# An Antibody on a Charged Helical Face: Reading an Interface Through Substitution

The target is an ABM domain-containing protein from the yeast *Cutaneotrichosporon*, and the binder is an antibody Fv, a heavy and a light variable domain. Structures and outcomes alike come from a computational model that judges predicted interfaces; none of them is measured.

Target sequence: MSFYVIASMRAVSAQAADELAVLFTACREHAEKHEPGTLQYQPVRDMQDPLKFKVFEQYAGPEAVAAHTKTDVYRALGRAGKTLFEGGSKGITIERFQAVDAKGKL

Starting design: VH: EVQLQQSGPELEKPGASVKISCKASGYDFTGSSMNWVKQSNGKSLEWIGNIYTDDGETSYNQKFKGRATLTVDKSSSTAYMQLKSLTSEDSAVYYCARGKFYSPGLDYWGQGTTLTVSS VL: DIQMTQSPASLSASVGETVTITCRASKNVYLFLAWYQQKQGKSPQLLVYNAFFLAEGVPSRFSGSGSGTQFSLKINSLQPEDFGSYYCQHGRFDKYTFGGGTKLEIK

Structure prediction before any mutation:
Amino acid sequence: MSFYVIASMRAVSAQAADELAVLFTACREHAEKHEPGTLQYQPVRDMQDPLKFKVFEQYAGPEAVAAHTKTDVYRALGRAGKTLFEGGSKGITIERFQAVDAKGKL
Amino acid sequence: EVQLQQSGPELEKPGASVKISCKASGYDFTGSSMNWVKQSNGKSLEWIGNIYTDDGETSYNQKFKGRATLTVDKSSSTAYMQLKSLTSEDSAVYYCARGKFYSPGLDYWGQGTTLTVSS
Amino acid sequence: DIQMTQSPASLSASVGETVTITCRASKNVYLFLAWYQQKQGKSPQLLVYNAFFLAEGVPSRFSGSGSGTQFSLKINSLQPEDFGSYYCQHGRFDKYTFGGGTKLEIK
């Protein structure tokens, strides 16, 4: 059963946002080529505030999340957040969801 | 103004150890990484390793693992590279260079420290 | 480890010419590639990071391009101060490897 993650953060500057975009692109490419359990990894920028980012993520299961978090691109993004995110490492918000089925069950 | 000031030239014998310092000023020392680079004969550049100045985590080029040790002293904003078991192959110029946590851009470099290893 | 193959190893050119230096990575480094210039007797200076961002103070006649495993540094309308050595470097995360360098000499 797949589940979804939305990660939200804000860059400290326009330059930081551009550098984050490079990192997010690398994460998406890695997921597409090497992470079969990462079903979706879509970084996006807010259309009104170019410093605001979200990442829409979908995983096949907990083992897919574990595989994703062991990647070198994920680790690089975690380190980048210390200086590129407003609020540093604590500036990221992570929300987790499961699909709503026809019966409203998990 | 960002500056990286390295310790002076070193002359050593084979089998000895050396410790080179790199004092940083003009920026938040703990917001970056410090990298060490060897340059042989004014040509080849080799990355030795880096250290994250906030938590002291290190990464090394496999060629130098076990011989090179990178440390930092946050209170003096100084990074150190120790190189053990010296041979004449270690004769080179050694640079410290500031890096970001996530990108290859080494945007500020020290002046270099010349190491000569001879019997 | 990721190997970097830089070409050419040396290049002669005249002031006003346009030159291109290439760098190939043995594995995908995405956009995590930098270019450096080093003049005789000086420390390297960053020219380009993340494949195409110019470092502060670098003239617009320099440009970087490429992604993945193939990268180029282009220098339009060479000036006398552009002669020296050039190095590419991947920095996929916390591991870095330099290319072998390109010596750019006046013709």

Prefixes H: and L: mark the binder's heavy and light chains, numbered sequentially from the start of each; residues without a prefix belong to the target.

The antibody sits across helices of the target. In the starting design, the heavy chain faces a basic strip: H:D54 pairs with K82, H:D55 with R79, and H:E57 with R75 and R79. H:Y102 reaches from this strip to E19, L23, A80 and L84. The light chain covers a greasier patch, with L:F32 on V22, L23 and A26, L:Y30 on A26 and E29, and L:F93 on D72, V73 and A76. Two salt bridges frame that side, L:R92 to D72 and L:D94 to R75.

## The light-chain aromatic cluster

The first mutant carries two substitutions, Y to Q at position L:30 and F to H at position L:93. Together they are predicted to be severely damaging, and the parent stays. L:Y30 lies on A26 and E29 and L:F93 on D72, V73 and A76, but the model cannot place either replacement dependably. Both new side chains are more polar, which probably suits the nonpolar part of this patch poorly; the pair cannot be separated.

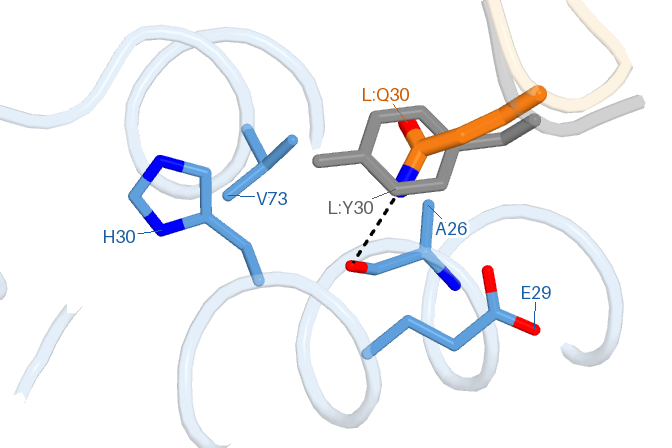
L:Y30Q in close-up, with the old side chain in gray, the new one in orange and target residues A26, E29, H30 and V73 in blue. The close-ups each come from a single predicted structure, whose polar contacts are dashed; the text goes by what most predictions agree on, which may be fewer bonds.

The next mutant has a single substitution, Y to F at position L:30. It is predicted to be tolerated, with computed binding about level, and the parent is kept. The phenylalanine still covers A26 and E29 and adds T25, while H:F101 loses its packing on K82. The likely reason is that the aromatic ring survives and only a hydroxyl goes.

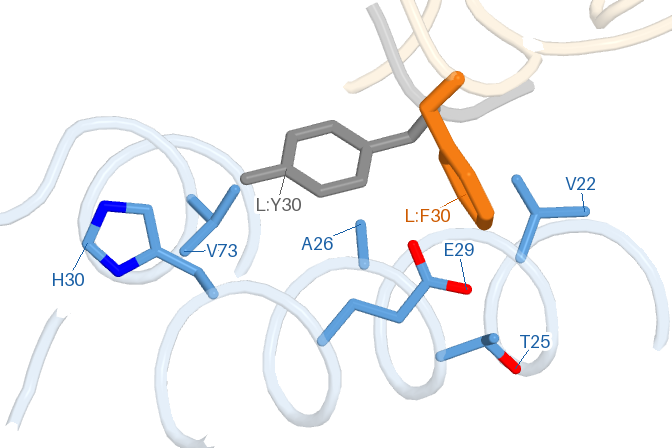
L:Y30F beside target residues V22, T25, A26, E29, H30 and V73.

## Heavy-chain loop 3 and its light-chain neighbors

Two substitutions come next, F to Y at position H:101 and L to K at position L:31. This mutant is more likely to bind, by the model, and becomes the parent. H:F101 packs on R79, K82 and T83; the tyrosine keeps R79 and K82. L:L31 packs on V22, whereas the lysine scarcely meets it. Neither change adds a contact, so the contacts do not explain the gain or show which substitution brings it.

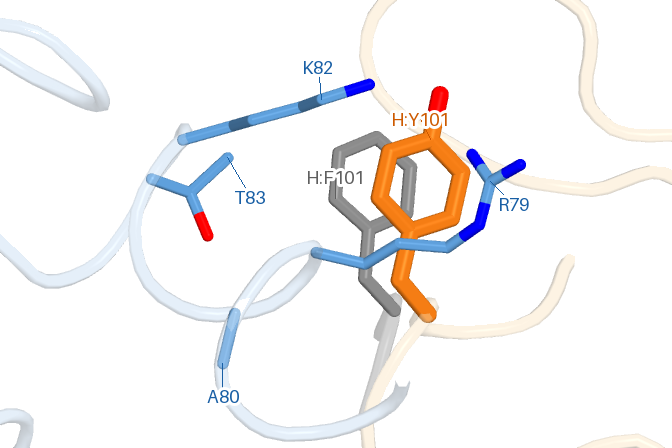
H:F101Y beside target residues R79, A80, K82 and T83.

On this new parent, the following mutant makes the substitution Y to L at position L:30. It is expected to hurt binding, and the parent remains. Leucine still packs on A26 and E29, so the local contacts look preserved, but the salt bridge between L:R92 and D72 disappears. Leucine is greasy but not aromatic, and the lost ring may matter here, since phenylalanine is tolerated at the same position.

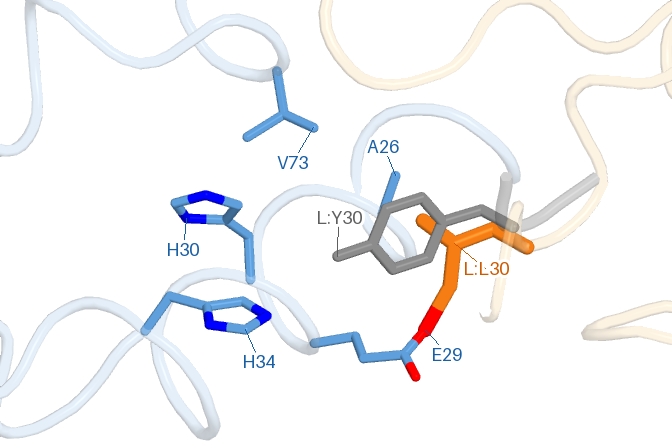
L:Y30L beside target residues A26, E29, H30, H34 and V73.

## Where the light chain meets V22, A26 and V73

This mutant pairs F to Y at position L:32 with F to Y at position L:93. It is far less likely to bind, by the model, and is set aside. In the parent, L:F32 covers V22, L23 and A26, while L:F93 covers D72, V73 and A76; neither tyrosine gets a trustworthy placement. An added hydroxyl may be unwelcome against these mostly nonpolar residues, though the two positions are not tested apart.

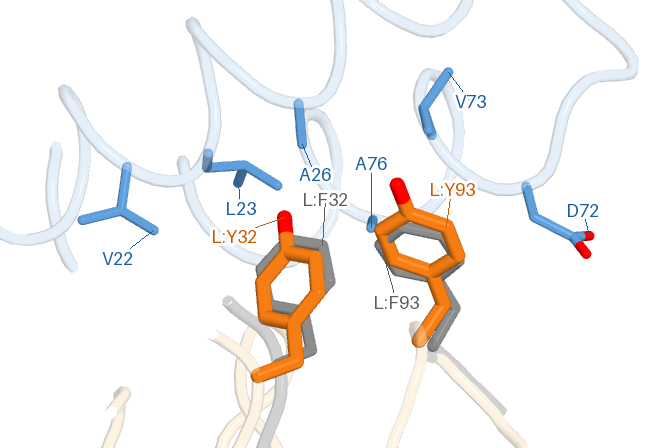
L:F32Y and L:F93Y beside target residues V22, L23, A26, D72, V73 and A76.

A single substitution follows, F to W at position L:32. Computed binding goes down sharply, and the parent stands. The tryptophan gives up V22 and A26, keeps L23, and moves onto V73 and A76, where L:F93 then loses its own packing. L:Y30 gains V73, but H:D54 loses a salt bridge with R79. The larger ring system is probably too big for the space that phenylalanine fills.

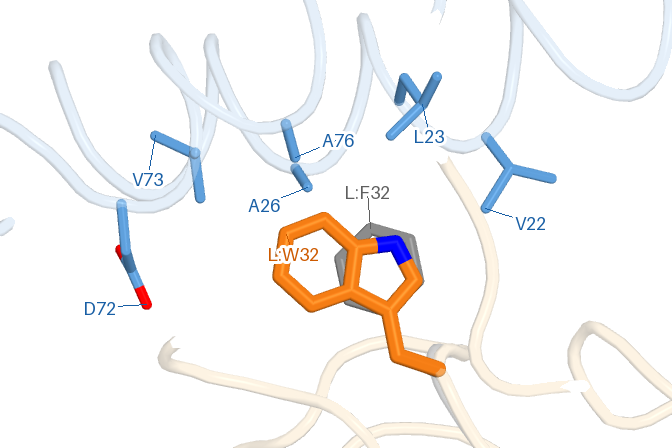
L:F32W beside target residues V22, L23, A26, D72, V73 and A76.

At the neighboring position, the next mutant makes the substitution F to G at L:93. It comes out far ahead in the prediction and becomes the parent. The phenylalanine's packing on D72, V73 and A76 shrinks to a marginal touch on D72. Meanwhile L:Y30 gains H30 and V73, L:F53 gains V22, and H:D54 loses its salt bridge with R79. Removing a bulky side chain plausibly makes room for its neighbors to settle closer.

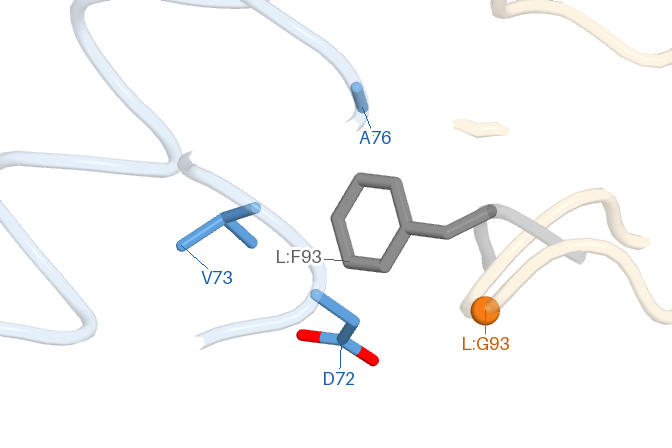
L:F93G beside target residues D72, V73 and A76.

## The tyrosine at the center of heavy-chain loop 3

Two substitutions are made together, Y to D at position H:102 and Y to R at position L:30. The mutant is predicted to be severely damaging, and the parent is unchanged. H:Y102 hydrogen-bonds to E19 and packs on E19, L23, A76, A80 and L84; L:Y30 rests on A26, E29, H30 and V73. Neither new side chain is placed with confidence. Aspartate would bring negative charge toward E19, a likely source of repulsion, but the share of each change is unknown.

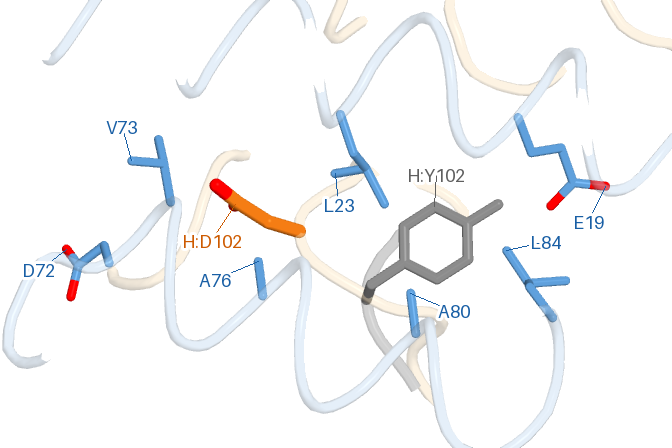
H:Y102D beside target residues E19, L23, D72, V73, A76, A80 and L84.

The next mutant combines Y to F at position H:52, Y to F at position H:102, and F to L at position L:32. It is expected to hurt binding badly, and the parent holds. H:F52 keeps R79 and adds K82. H:F102, however, loses the hydrogen bond to E19 and nearly all its packing, grazing only E19 and L84. L:L32 gains V22 but drops A26, and L:Y30 loses H30. The missing hydroxyl at H:102 is one plausible cause among three substitutions.

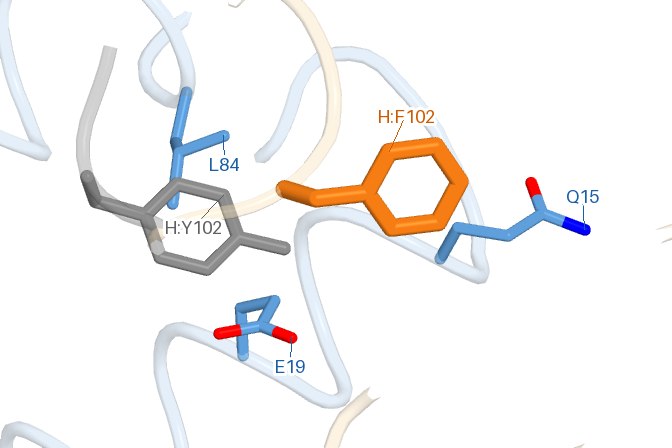
H:Y102F, with the old binder laid onto the new pose, beside target residues Q15, E19 and L84.

Another triple mutant carries Y to W at position H:52, Y to R at position H:102, and G to S at position L:93. Computed binding falls steeply, and the parent is retained. H:W52 still packs on R79, and L:S93 now packs on D72. H:R102 forms a salt bridge with E19 but leaves L23, A76 and A80, while H:K100 loses its own salt bridge with E19. Charge may be a poor exchange for tyrosine's packing on nonpolar residues, though the three changes are not separated.

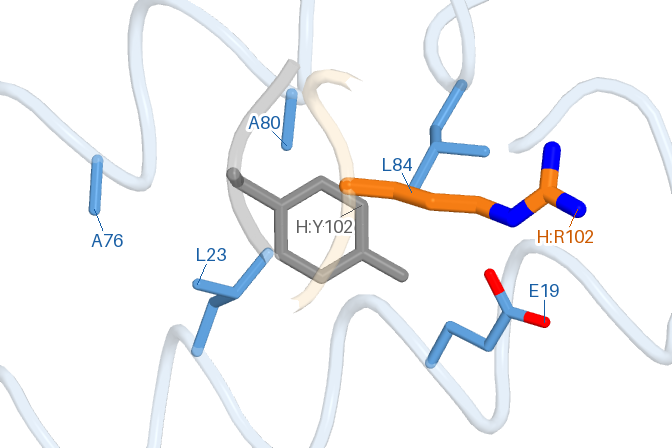
H:Y102R beside target residues E19, L23, A76, A80 and L84.

## The light-chain patch and its charged rim

Here three light-chain substitutions arrive together: Y to F at position L:30, F to L at position L:32, and Y to H at position L:49. The mutant is less likely to bind, by the model, and the parent continues. L:F30 loses H30, L:L32 keeps L23 but not A26, and L:H49 stays on E19 without the hydrogen bond to Q15. Leucine's smaller, non-aromatic side chain may leave the patch less well covered, but no single change can be blamed.

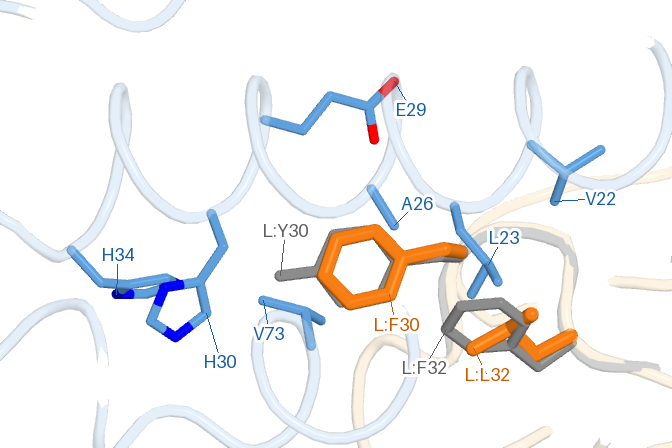
L:Y30F and L:F32L beside target residues V22, L23, A26, E29, H30, H34 and V73.

In the next mutant, G becomes R at position L:93 and D becomes Y at position L:94. It falls behind in the prediction, and the parent stays in place. L:R93 makes a hydrogen bond to D72 through its backbone, and L:Y94 packs on D72 and R75 and hydrogen-bonds to R75. What goes is the salt bridge from L:D94 to R75, along with that from H:K100 to E19. Tyrosine has no negative charge to offer R75, a possible cost, though the pair was tested only together.

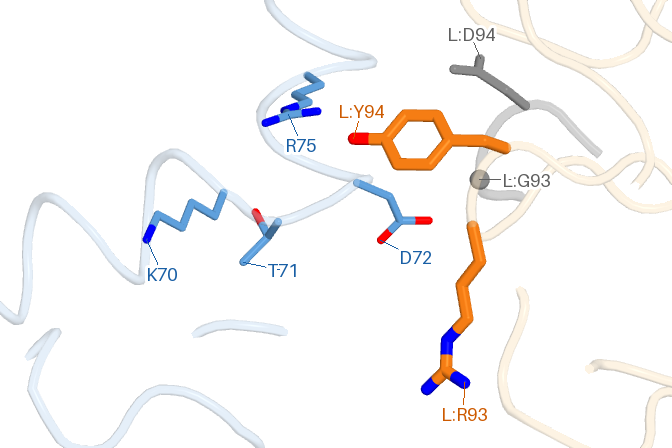
L:G93R and L:D94Y beside target residues K70, T71, D72 and R75.

## The basic strip and the heavy-chain edge

One substitution is made, Y to R at position H:101. It is predicted to be damaging, and the parent is kept. The tyrosine packs on R79, K82 and T83; the arginine still packs on R79 and K82 but sets positive charge beside positive charge. H:D54 also loses its salt bridge with K82. Repulsion between like charges is the likeliest reason.

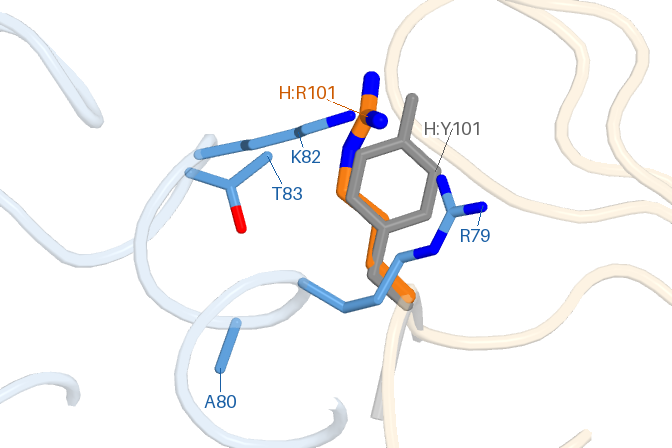
H:Y101R beside target residues R79, A80, K82 and T83.

Three substitutions follow: G to F at position H:31, D to E at position H:55, and F to M at position L:53. Together they are predicted to be advantageous, and the mutant becomes the parent. H:G31 hardly meets T83, whereas the phenylalanine packs on K82 and T83. H:E55 keeps its negative charge but pairs with K82 instead of R79, and L:M53 holds D18 and E19 while giving up V22. The added packing at H:31 may contribute, but the three are not tested apart.

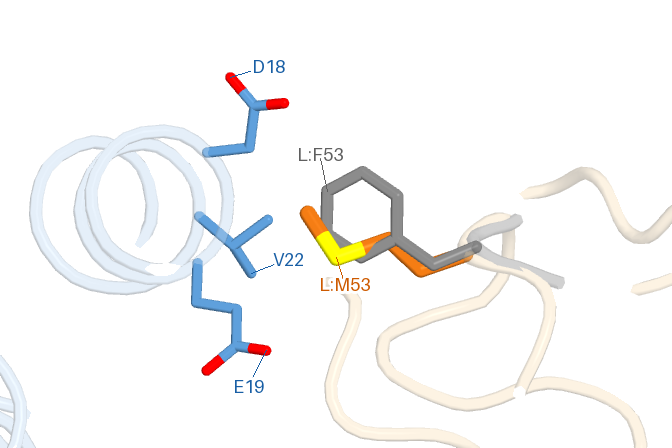
L:F53M beside target residues D18, E19 and V22.

## Light-chain anchors and the E19 contacts

The next mutant makes the substitution F to N at position L:32. Computed binding drops heavily, and the parent is untouched. The phenylalanine packs on L23 and A26; the asparagine has no reliable placement. A small polar side chain is probably a poor partner for these nonpolar residues.

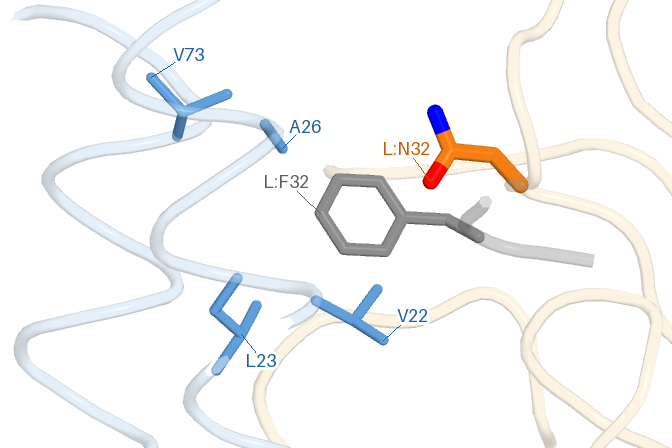
L:F32N beside target residues V22, L23, A26 and V73.

Next comes R to S at position L:92. This mutant is much less likely to bind, by the model, and the parent remains. The arginine packs on D72 and forms a salt bridge with it, while the serine makes no lasting contact. L:Y30 also loses V73, and L:D94 loses a salt bridge with R79. The lost positive charge opposite D72 is the likely reason.

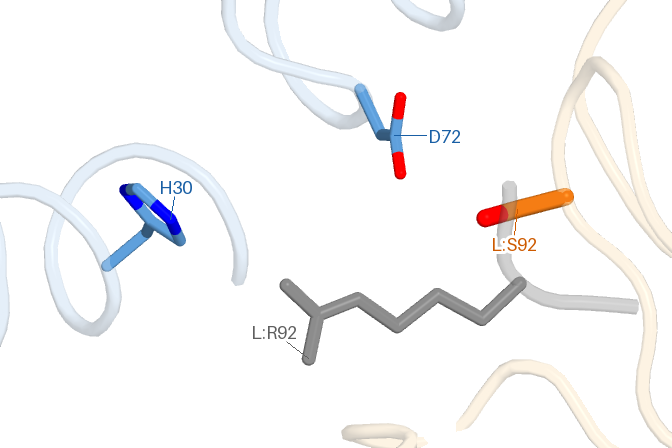
L:R92S beside target residues H30 and D72.

The following mutant joins K to A at position H:100, Y to N at position H:102, and N to R at position L:50. It is predicted to be severely damaging, and the parent is preserved. H:K100 pairs with E19, H:Y102 hydrogen-bonds to E19 and packs on L23, R79, A80 and L84, and L:N50 packs on V22. None of the replacements is placed dependably. Alanine cannot supply the charge that faces E19, one possible loss among three.

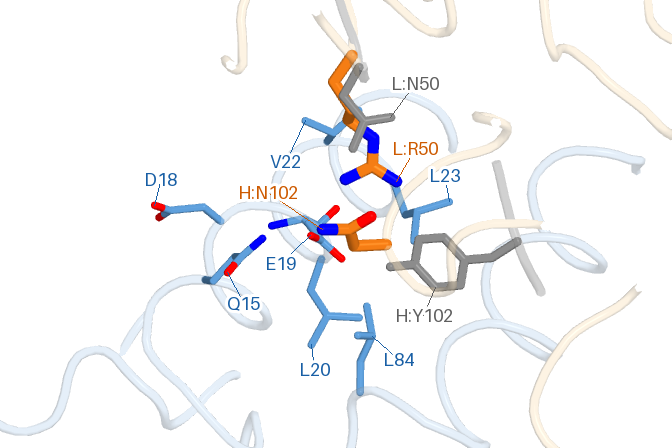
H:Y102N and L:N50R, with the variant laid onto the earlier design's pose, beside target residues Q15, D18, E19, L20, V22, L23 and L84.

The best design is therefore the parent that carries F at H:31, E at H:55, Y at H:101, K at L:31, M at L:53 and G at L:93. The model expects it to bind far better than the starting design.

Final design: VH: EVQLQQSGPELEKPGASVKISCKASGYDFTFSSMNWVKQSNGKSLEWIGNIYTDEGETSYNQKFKGRATLTVDKSSSTAYMQLKSLTSEDSAVYYCARGKYYSPGLDYWGQGTTLTVSS VL: DIQMTQSPASLSASVGETVTITCRASKNVYKFLAWYQQKQGKSPQLLVYNAFMLAEGVPSRFSGSGSGTQFSLKINSLQPEDFGSYYCQHGRGDKYTFGGGTKLEIK

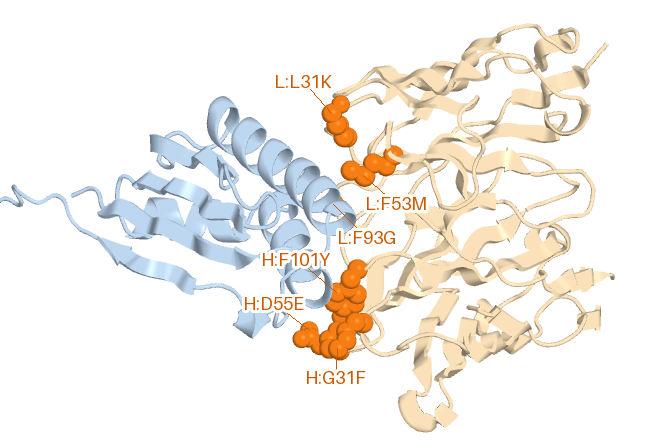
The whole final complex, target in pale blue and binder in pale orange, with the side chains that differ from the start as orange spheres.

## What this target wants from a binder

The predictions favor matching charge along the rim. The basic residues R75, R79 and K82 meet acids at H:54, H:55, H:57 and L:94, and arginine at H:101 does worse than tyrosine. On the other side, D72 wants the positive charge of L:R92, whose loss alone is costly.

The nonpolar patch around L23 and A26 favors phenylalanine at L:32. Tryptophan and asparagine each fail there alone, and tyrosine and leucine appear only in losing combinations. L:30 favors an aromatic ring: phenylalanine alone roughly matches tyrosine, although that was tested before L:30 gained its contacts with H30 and V73, and leucine does worse. At L:93, glycine is strongly favored over phenylalanine; serine and arginine there lose only in company, so their own effect is unsettled.

H:102 most likely needs tyrosine, which joins a hydrogen bond to E19 with packing on L23, A80 and L84. Aspartate, phenylalanine, arginine and asparagine all lose badly there, but always alongside other changes. The gains linked to H:31, H:55 and L:53, and to H:101 with L:31, likewise belong to their combinations. The model's advice is to avoid like charges against the basic strip, polar or oversized side chains at L:32, and bulk at L:93 that could crowd L:30.